A minibinder against Crenobacter murein L,D-transpeptidase

The starting design is a helical minibinder of 67 residues that lays its first helix across a largely helical surface of murein L,D-transpeptidase from Crenobacter, with its third helix touching the edge of the site. Nothing here is measured: the structures and the effects on binding come from a structure prediction model and are, presumably, reasonable guesses.

Target sequence, possibly a single domain of the protein: MHKRLRLASLLLWLSLYYGPAWADQAGWVLVESGTRTLTVLSGENKTLDRFDNISVGRGGIAPLHYRGDDTTPRGDYRILAIRPSRRFGTFVALDYPTPDHAGQAADAGRLDPDSFDAIVEAWLARRLPPQDTVLGGAIGIHGVGRGDPAIHRAFDWTDGCVALSNAQLHRFARWVRVGMRVVIR

Starting design: SRRERRQELLFRLYIVLQRIDRALRAGRRPSPEDVEALLALAEQVRREFGAGSQIYRRAMAQVARVQ

In silico complex, binder last:
């Protein structure tokens, strides 16, 4: 190294070369029903983006969702797919049901052992779990789509998903990738 | 039964993976007990499901993160 270079200048060069890419790949998502917010966070838990006035299922938040009860299940999820949706714009699919949901349902006498096993195996293999058990499926994050924005502002309206306005979804979609962690609480 | 033992192995692996992931997300090192449990469970998974299985590769990806 040339003796006129300062240590601070070298560290600045390393930061410029590697810094932004590292931070972008470490992010996660927090959905907080109590404040009706969705927050995108860095690996250091800094707020990178924030989305207010989100909607959840019209049955509210619950620790456990059963097919047709319109609740949004609390949980610690991974994004399995991001796909276009004619109805909703973009659908960000989560790995629901998780083994924690399967365990709760099994403890309640509501889930058969074969379904429990299939859910655990799917999670371990990073595959979509069965969507046709008593726990249902198709839980994710999407937009209002062609729905009524006034209903979205006024009510929780989904069958269990987290809904953003269409403008919010466009902004959110820039952050998400398959494998990204999503916590709903 | 053999099926029940395999089921218990998979659920134990899930629990340990979740605890390790939670520690790492919190900026903490996983406990030595959880790291030892992961290594032992990964070996049991290799024997029961094979080294080429997705379950084993998932377990070994986590081993790489904690070593």
């Amino acid at each position: 190294m040339h003796k006129r270079l300062r240590l601070a200048s070298l560290l600045l060069w390393l930061s410029l070369y590697y810094g932004p890419a590292w931070a972008d790949q470490a992010g996660w998502v927090l959905v907080e029903s109590g404040t009706r917010t969705l927050t995108v966070l860095s690996g250091e838990n800094k707020t990178l983006d924030r989305f207010d006035n989100i909607s959840v299922g019209r049955g509210g938040i619950a620790p456990l969702h059963y097919r047709g009860d319109d609740t949004t299940p609390r949980g610690d999820y991974r994004i399995l797919a991001i796909r276009p949706s004619r109805r909703f714009g973009t659908f960000v699919a989560l790995d629901y049901p998780t083994p924690d949901h399967a365990g709760q349902a099994a403890d309640a006498g509501r889930l058969d052992p074969d379904s429990f096993d299939a859910i655990v195996e799917a999670w371990l293999a990073r595959r979509l779990p069965p969507q046709d058990t008593v726990l249902g499926g198709a839980i994710g994050i999407h937009g209002v789509g062609r729905g009524d924005p006034a209903i979205h502002r006024a009510f929780d309206w989904t069958d269990g998903c987290v809904a953003l306005s269409n403008a919010q979804l466009h902004r959110f979609a820039r952050w998400v990738r398959v494998g990204m962690r999503v916590v709903i609480r | 039964s053999r099926r029940e033992r395999r089921q218990e192995l998979l659920f134990r692996l899930y629990i340990v993976l979740q605890r390790i992931d939670r520690a790492l997300r919190a900026g903490r090192r996983p406990s030595p007990e959880d790291v030892e449990a992961l290594l032992a469970l990964a070996e049991q998974v290799r024997r029961e499901f094979g080294a080429g299985s997705q379950i084993y590769r998932r377990a070994m990806a986590q081993v790489a993160r904690v070593q």

At one end of the first helix, binder Arg3 and Gln7 meet target Asp117. In the middle, Leu10, Phe11, Leu13, Tyr14 and Leu17 cover a patch that includes target Phe116, Trp123 and Leu124. At the far end, Asp21 and Arg25 face target Arg78 and its charged neighbours. Each variant is made from the reference, the best design so far, and compared with it.

The first variant changes binder glutamine 18, which rests against target Trp123, to isoleucine. Computed binding goes down. The model cannot place this binder with confidence, so no new contacts explain the result.

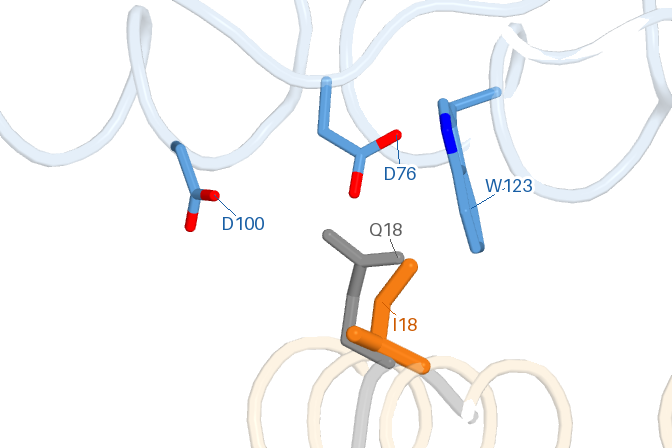
Glutamine 18 to isoleucine near target Asp76, Asp100 and Trp123, with the old side chain gray, the new one orange and target residues blue. In every panel, a dashed line is a polar contact in that particular model; a bond that most other predictions lack is treated as absent in the text.

Tyrosine 14 to phenylalanine comes together with arginine 22 to valine. Tyr14 lies against target Pro99, Asp100 and Trp123 and hydrogen-bonds to Asp100, while Arg22 only grazes target Asp76. The pair is predicted to bind worse. Its pose is uncertain, and this variant alone cannot separate the two effects.

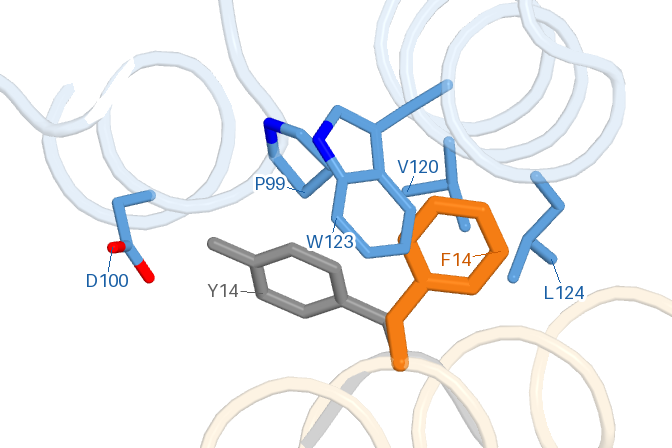
Tyrosine 14 to phenylalanine, overlaid on the reference pose, near target Pro99, Asp100 and Trp123.

Tyrosine 14 to leucine replaces the same ring, beside target Pro99 and Trp123, with a branched aliphatic group. By the model, this variant is less likely to bind. No reliable pose emerges, but hydrophobic character alone seems insufficient here.

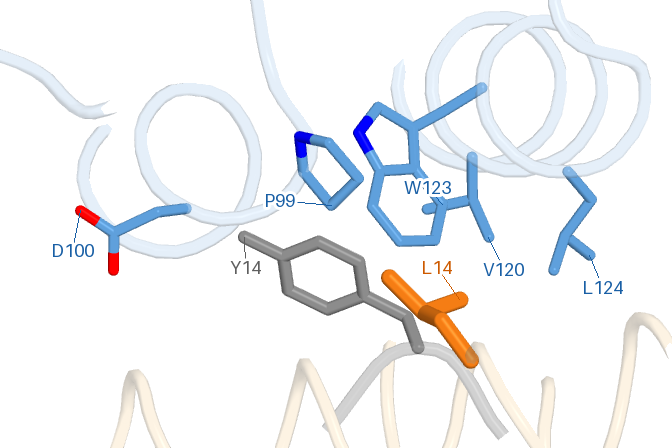
Tyrosine 14 to leucine beside target Pro99, Asp100 and Trp123.

Aspartate 21, which forms a salt bridge with target Arg78, is changed to tryptophan. The prediction is for worse binding, with no dependable placement. A bulky neutral ring may fit poorly beside the target's arginines.

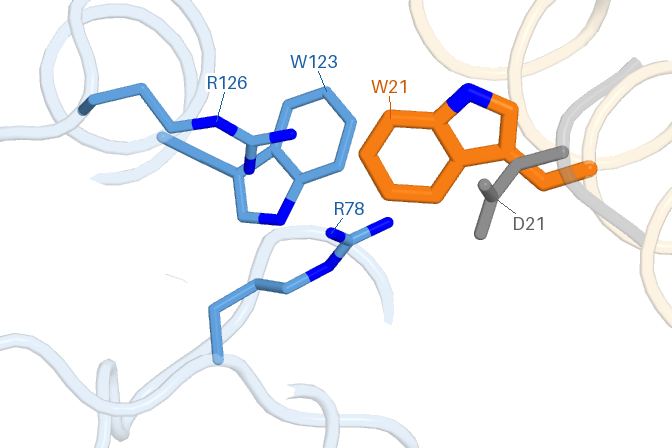
Aspartate 21 to tryptophan, overlaid on the reference pose, near target Arg78, Trp123 and Arg126.

Tyrosine 14 to phenylalanine, now alone, removes just the hydroxyl from the residue that bonds to target Asp100. Computed binding falls. Although the pose is unresolved, this suggests that the hydroxyl contributes something the bare ring cannot.

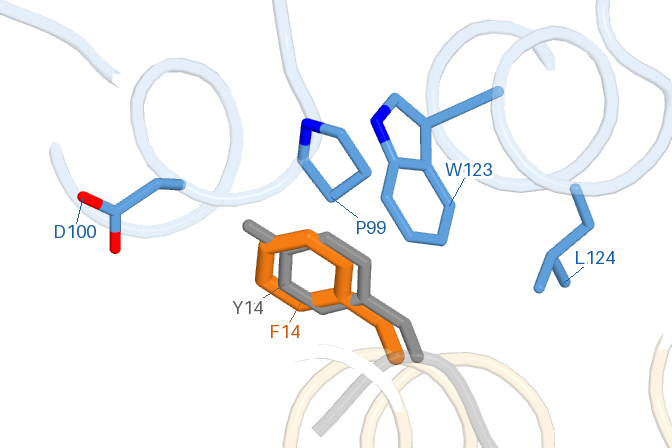
Tyrosine 14 to phenylalanine beside target Pro99, Asp100 and Trp123.

Tyrosine 14 to glutamine puts a flexible amide where the ring meets target Pro99, Asp100 and Trp123. It is predicted to bind worse, and its placement is doubtful. Hydrogen-bonding ability without the ring's shape and reach is apparently not enough.

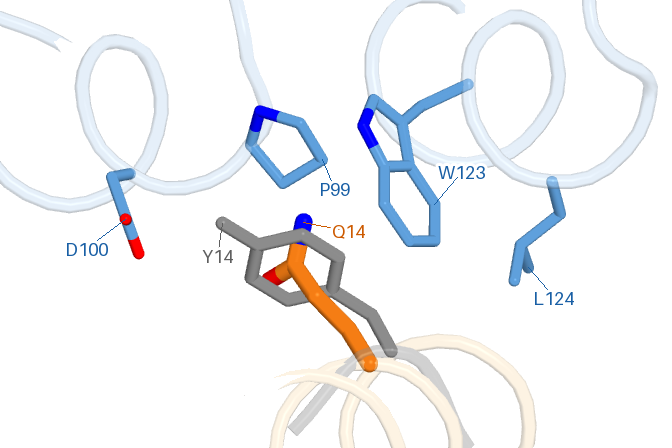
Tyrosine 14 to glutamine, overlaid on the reference pose, near target Pro99, Asp100 and Trp123.

Glutamine 7 to methionine alters a residue that touches and hydrogen-bonds to target Asp117. The model finds binding less likely and settles on no clear pose. Methionine's side chain cannot donate that bond, which may be the cost.

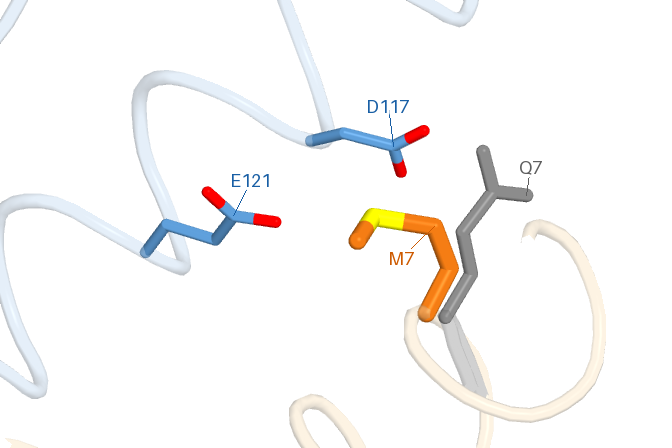
Glutamine 7 to methionine, overlaid on the reference pose, near target Asp117 and Glu121.

Arginine 25 to glutamine removes a charge that pairs with target Asp76 but also sits close to target Arg78 and Arg181. Computed binding goes up, and this variant replaces the starting design as the reference. Gln25 only brushes the target around Arg78, Gly179 and Arg181, and binder Gln54 leaves target Ala125. Relief from repulsion probably outweighs the lost salt bridge.

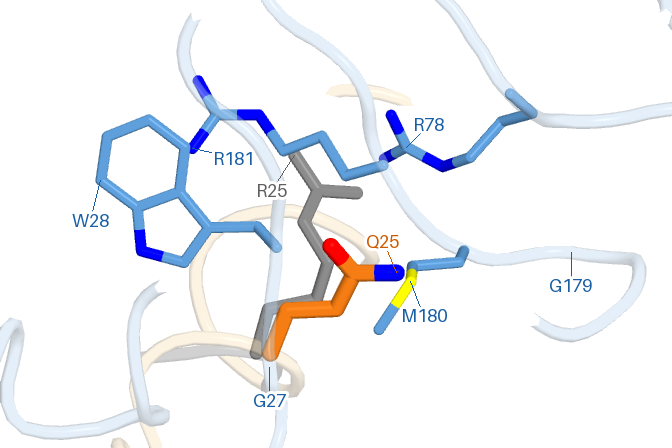
Arginine 25 to glutamine, with the old binder overlaid on the new pose, near target Arg78, Gly179 and Arg181.

Glutamine 54, now hydrogen-bonded to target Arg127, is changed to lysine. This variant is predicted to bind worse. Lys54 finds no lasting contact, plausibly because the arginine repels it.

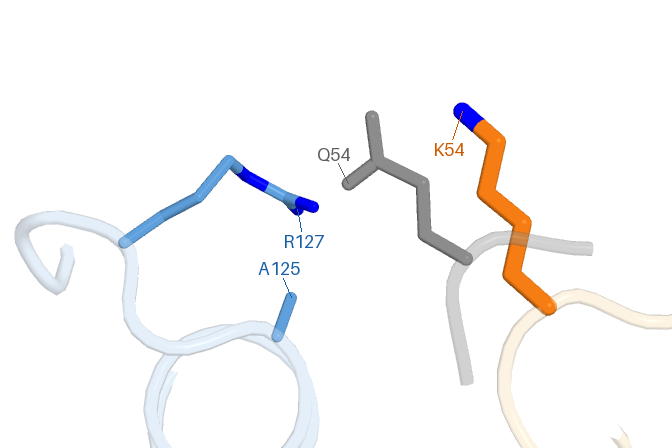
Glutamine 54 to lysine beside target Ala125 and Arg127.

Tyrosine 14 to lysine substitutes a charged chain for the ring, which in this reference lies against target Pro99 and Trp123. Computed binding drops sharply, and no trustworthy pose remains. A charge near target Asp100 seems a poor substitute for aromatic packing.

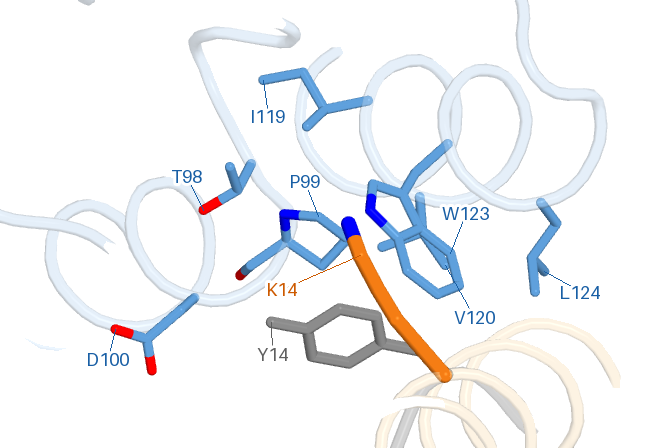
Tyrosine 14 to lysine, overlaid on the reference pose, near target Pro99, Asp100 and Trp123.

Arginine 3 to glutamine changes a residue that touches target Pro113 and forms salt bridges with target Asp114 and Asp117. The variant is predicted to bind far better and becomes the reference. Gln3 keeps only the Pro113 contact. Binder Leu10 gains target Phe116 and Val120, binder Phe11 loses Phe116, and binder Gln62 bonds to the backbone of target Leu124. Losing salt bridges does not explain a gain, but the binder may be freer to settle elsewhere.

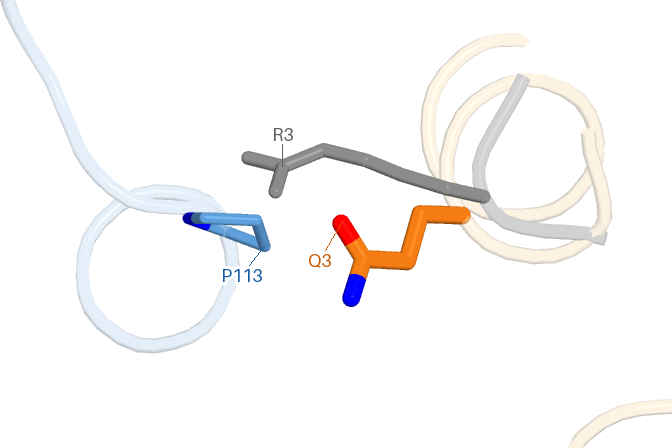
Arginine 3 to glutamine, with the old binder overlaid on the new pose, beside target Pro113.

Arginine 22 to histidine is combined with arginine 58 to leucine. Arg22 now pairs with target Asp76 while pressing against target Arg181, and Arg58 rests on target Leu124 and Ala125 near Arg127. Binding is more likely, by the model, and both mutations are carried forward. His22 hydrogen-bonds to Asp76 and Arg181, Leu58 covers target Glu121, Leu124 and Ala125, and binder Arg6 gains salt bridges to target Asp117 and Glu121. Each mutation removes a positive charge near a target arginine, a plausible benefit, though neither is tested alone.

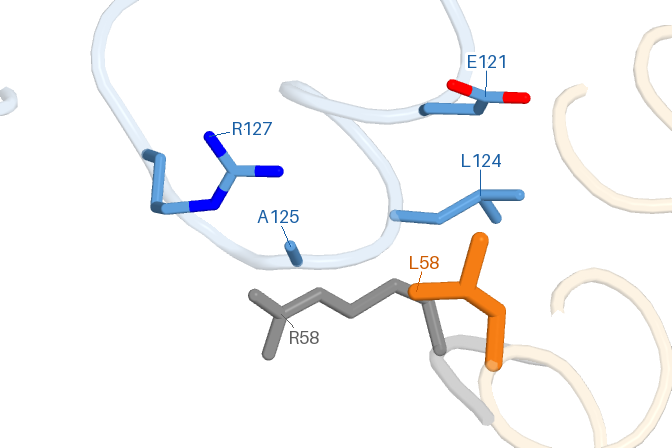
Arginine 58 to leucine beside target Glu121, Leu124, Ala125 and Arg127.

Glutamine 7 to isoleucine and histidine 22 to phenylalanine are made together. Gln7 hydrogen-bonds to target Asp117 and the Pro113 backbone, and His22 to target Asp76 and Arg181. Computed binding goes down. Ile7 touches target Phe116 and Phe22 stays against Asp76 and Arg181, but those hydrogen bonds vanish, as do the salt bridges of binder Arg6. The lost polar contacts probably matter, with each mutation's share unknown.

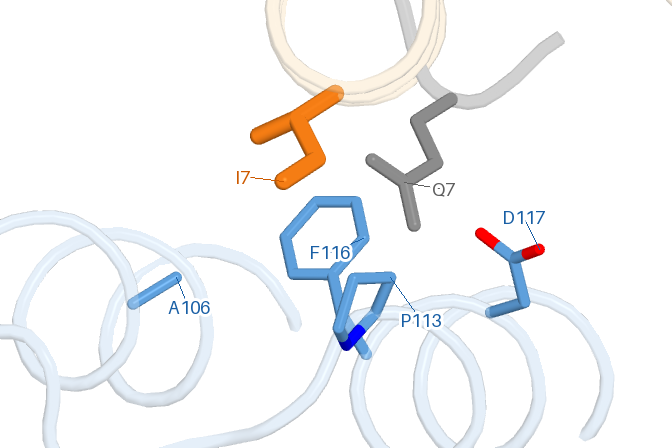
Glutamine 7 to isoleucine beside target Pro113, Phe116 and Asp117.

Leucine 17 to alanine shortens a side chain lying against target Trp123. This variant is predicted to bind better and is the new reference. Ala17 still touches Trp123. Binder Gln25 gains a hydrogen bond to target Arg177 and binder Arg28 one to the backbone of target Gly43, while binder Asp21 loses its bridge to target Arg78. The smaller residue may let the helix's far end seat more comfortably.

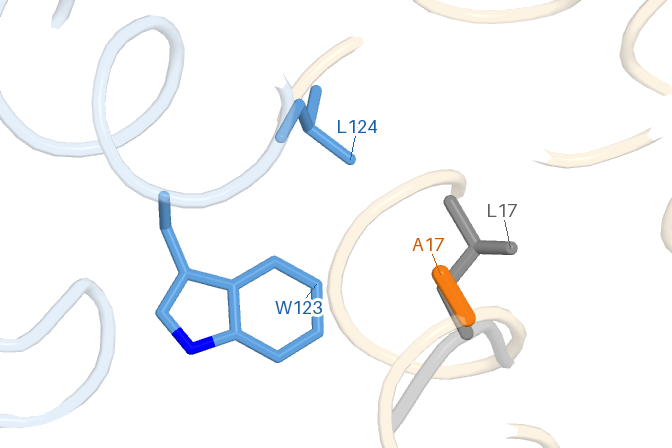
Leucine 17 to alanine beside target Trp123 and Leu124.

Phenylalanine 11 to asparagine accompanies histidine 22 to aspartate. Phe11 sits against target Pro99 and Phe116, and His22 links target Asp76 and Arg181. The model makes this variant much less likely to bind. Asn11 scarcely reaches Phe116, Asp22 puts a negative charge beside Asp76, and binder Arg6 and Gln7 lose contacts. Lost packing and charge repulsion could both contribute.

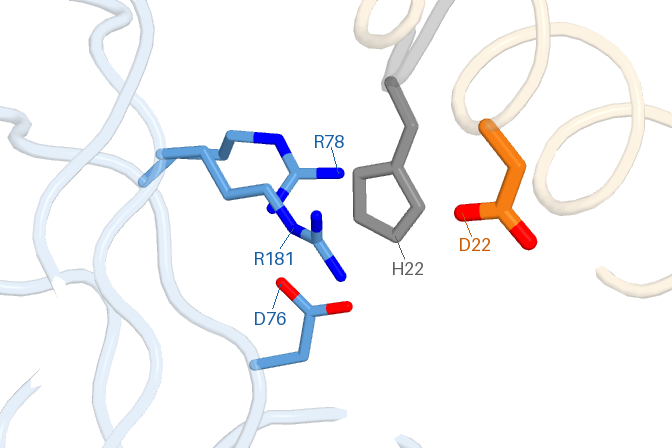
Histidine 22 to aspartate beside target Asp76, Arg78 and Arg181.

Glutamine 25 to threonine shortens a residue that hydrogen-bonds to target Arg177 and touches target Gly179. Computed binding is about the same, so the reference stays. Thr25 holds Arg177 through a backbone hydrogen bond, suggesting that either neutral polar residue serves.

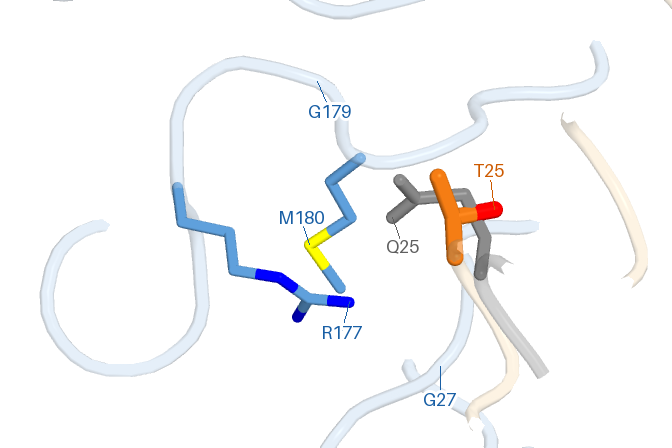
Glutamine 25 to threonine beside target Arg177, Gly179 and Met180.

Leucine 10, which lies against target Asp117 and Glu121, is changed to methionine. Predicted binding hardly moves, and the reference is kept. Met10 adds target Val120 and binder Gln3 bonds to target Asp114, but binder Arg6 loses its bridge to Asp117, so gains and losses may cancel.

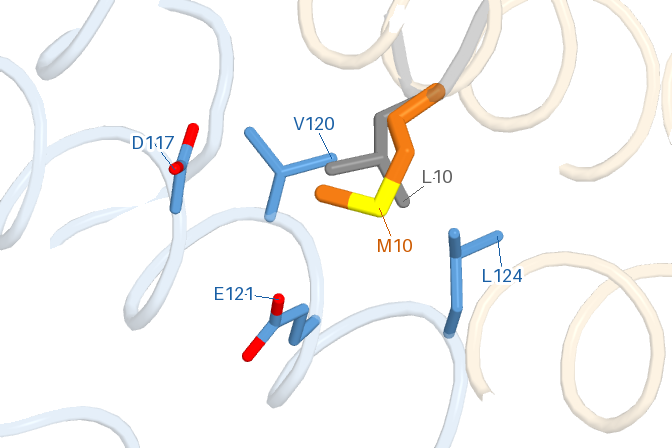
Leucine 10 to methionine beside target Asp117, Val120 and Glu121.

The best design overall is the leucine 17 to alanine variant, which also carries Gln3, His22, Gln25 and Leu58 in place of arginines. It is predicted to bind far better than the start, and its interface is modelled with confidence.

Final design: SRQERRQELLFRLYIVAQRIDHALQAGRRPSPEDVEALLALAEQVRREFGAGSQIYRLAMAQVARVQ

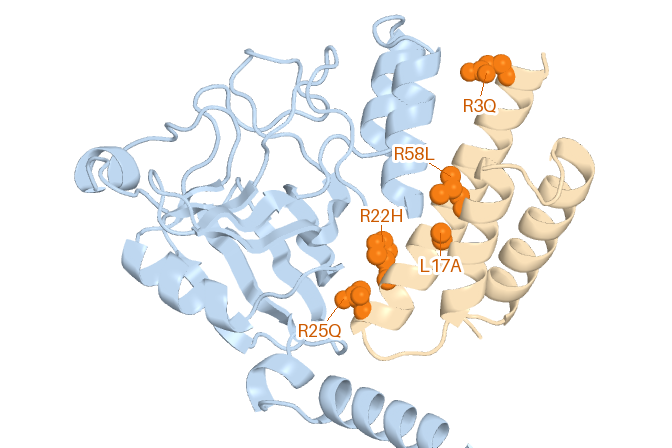
The final complex, with the target pale blue, the binder pale orange and side chains that differ from the start as orange spheres.

The predictions favor an interface carried by the binder's first helix and centred on Tyr14, whose ring meets target Pro99 and Trp123 while it hydrogen-bonds to Asp100. Phenylalanine, leucine, glutamine and lysine all lower computed binding there. Around it, they favor a small Ala17 and a polar Gln18 against target Trp123, and leucine or methionine at position 10. Binder Phe11 and Leu58 add hydrophobic packing, though their support comes only from paired mutations.

Toward the ends of the helix, the model prefers mostly neutral hydrogen-bonding residues: Gln3 and Gln7 by target Asp117, His22 (also tested only in pairs) between target Asp76 and Arg181, and glutamine or threonine at position 25. Some charge is accommodated, with binder Arg6 facing target Asp117 and Glu121, and binder Asp21 facing target Arg126. The things to avoid, by these predictions, are positive side chains beside the target's arginines, an acid beside target Asp76, and hydrophobic replacements for the binder's polar contacts.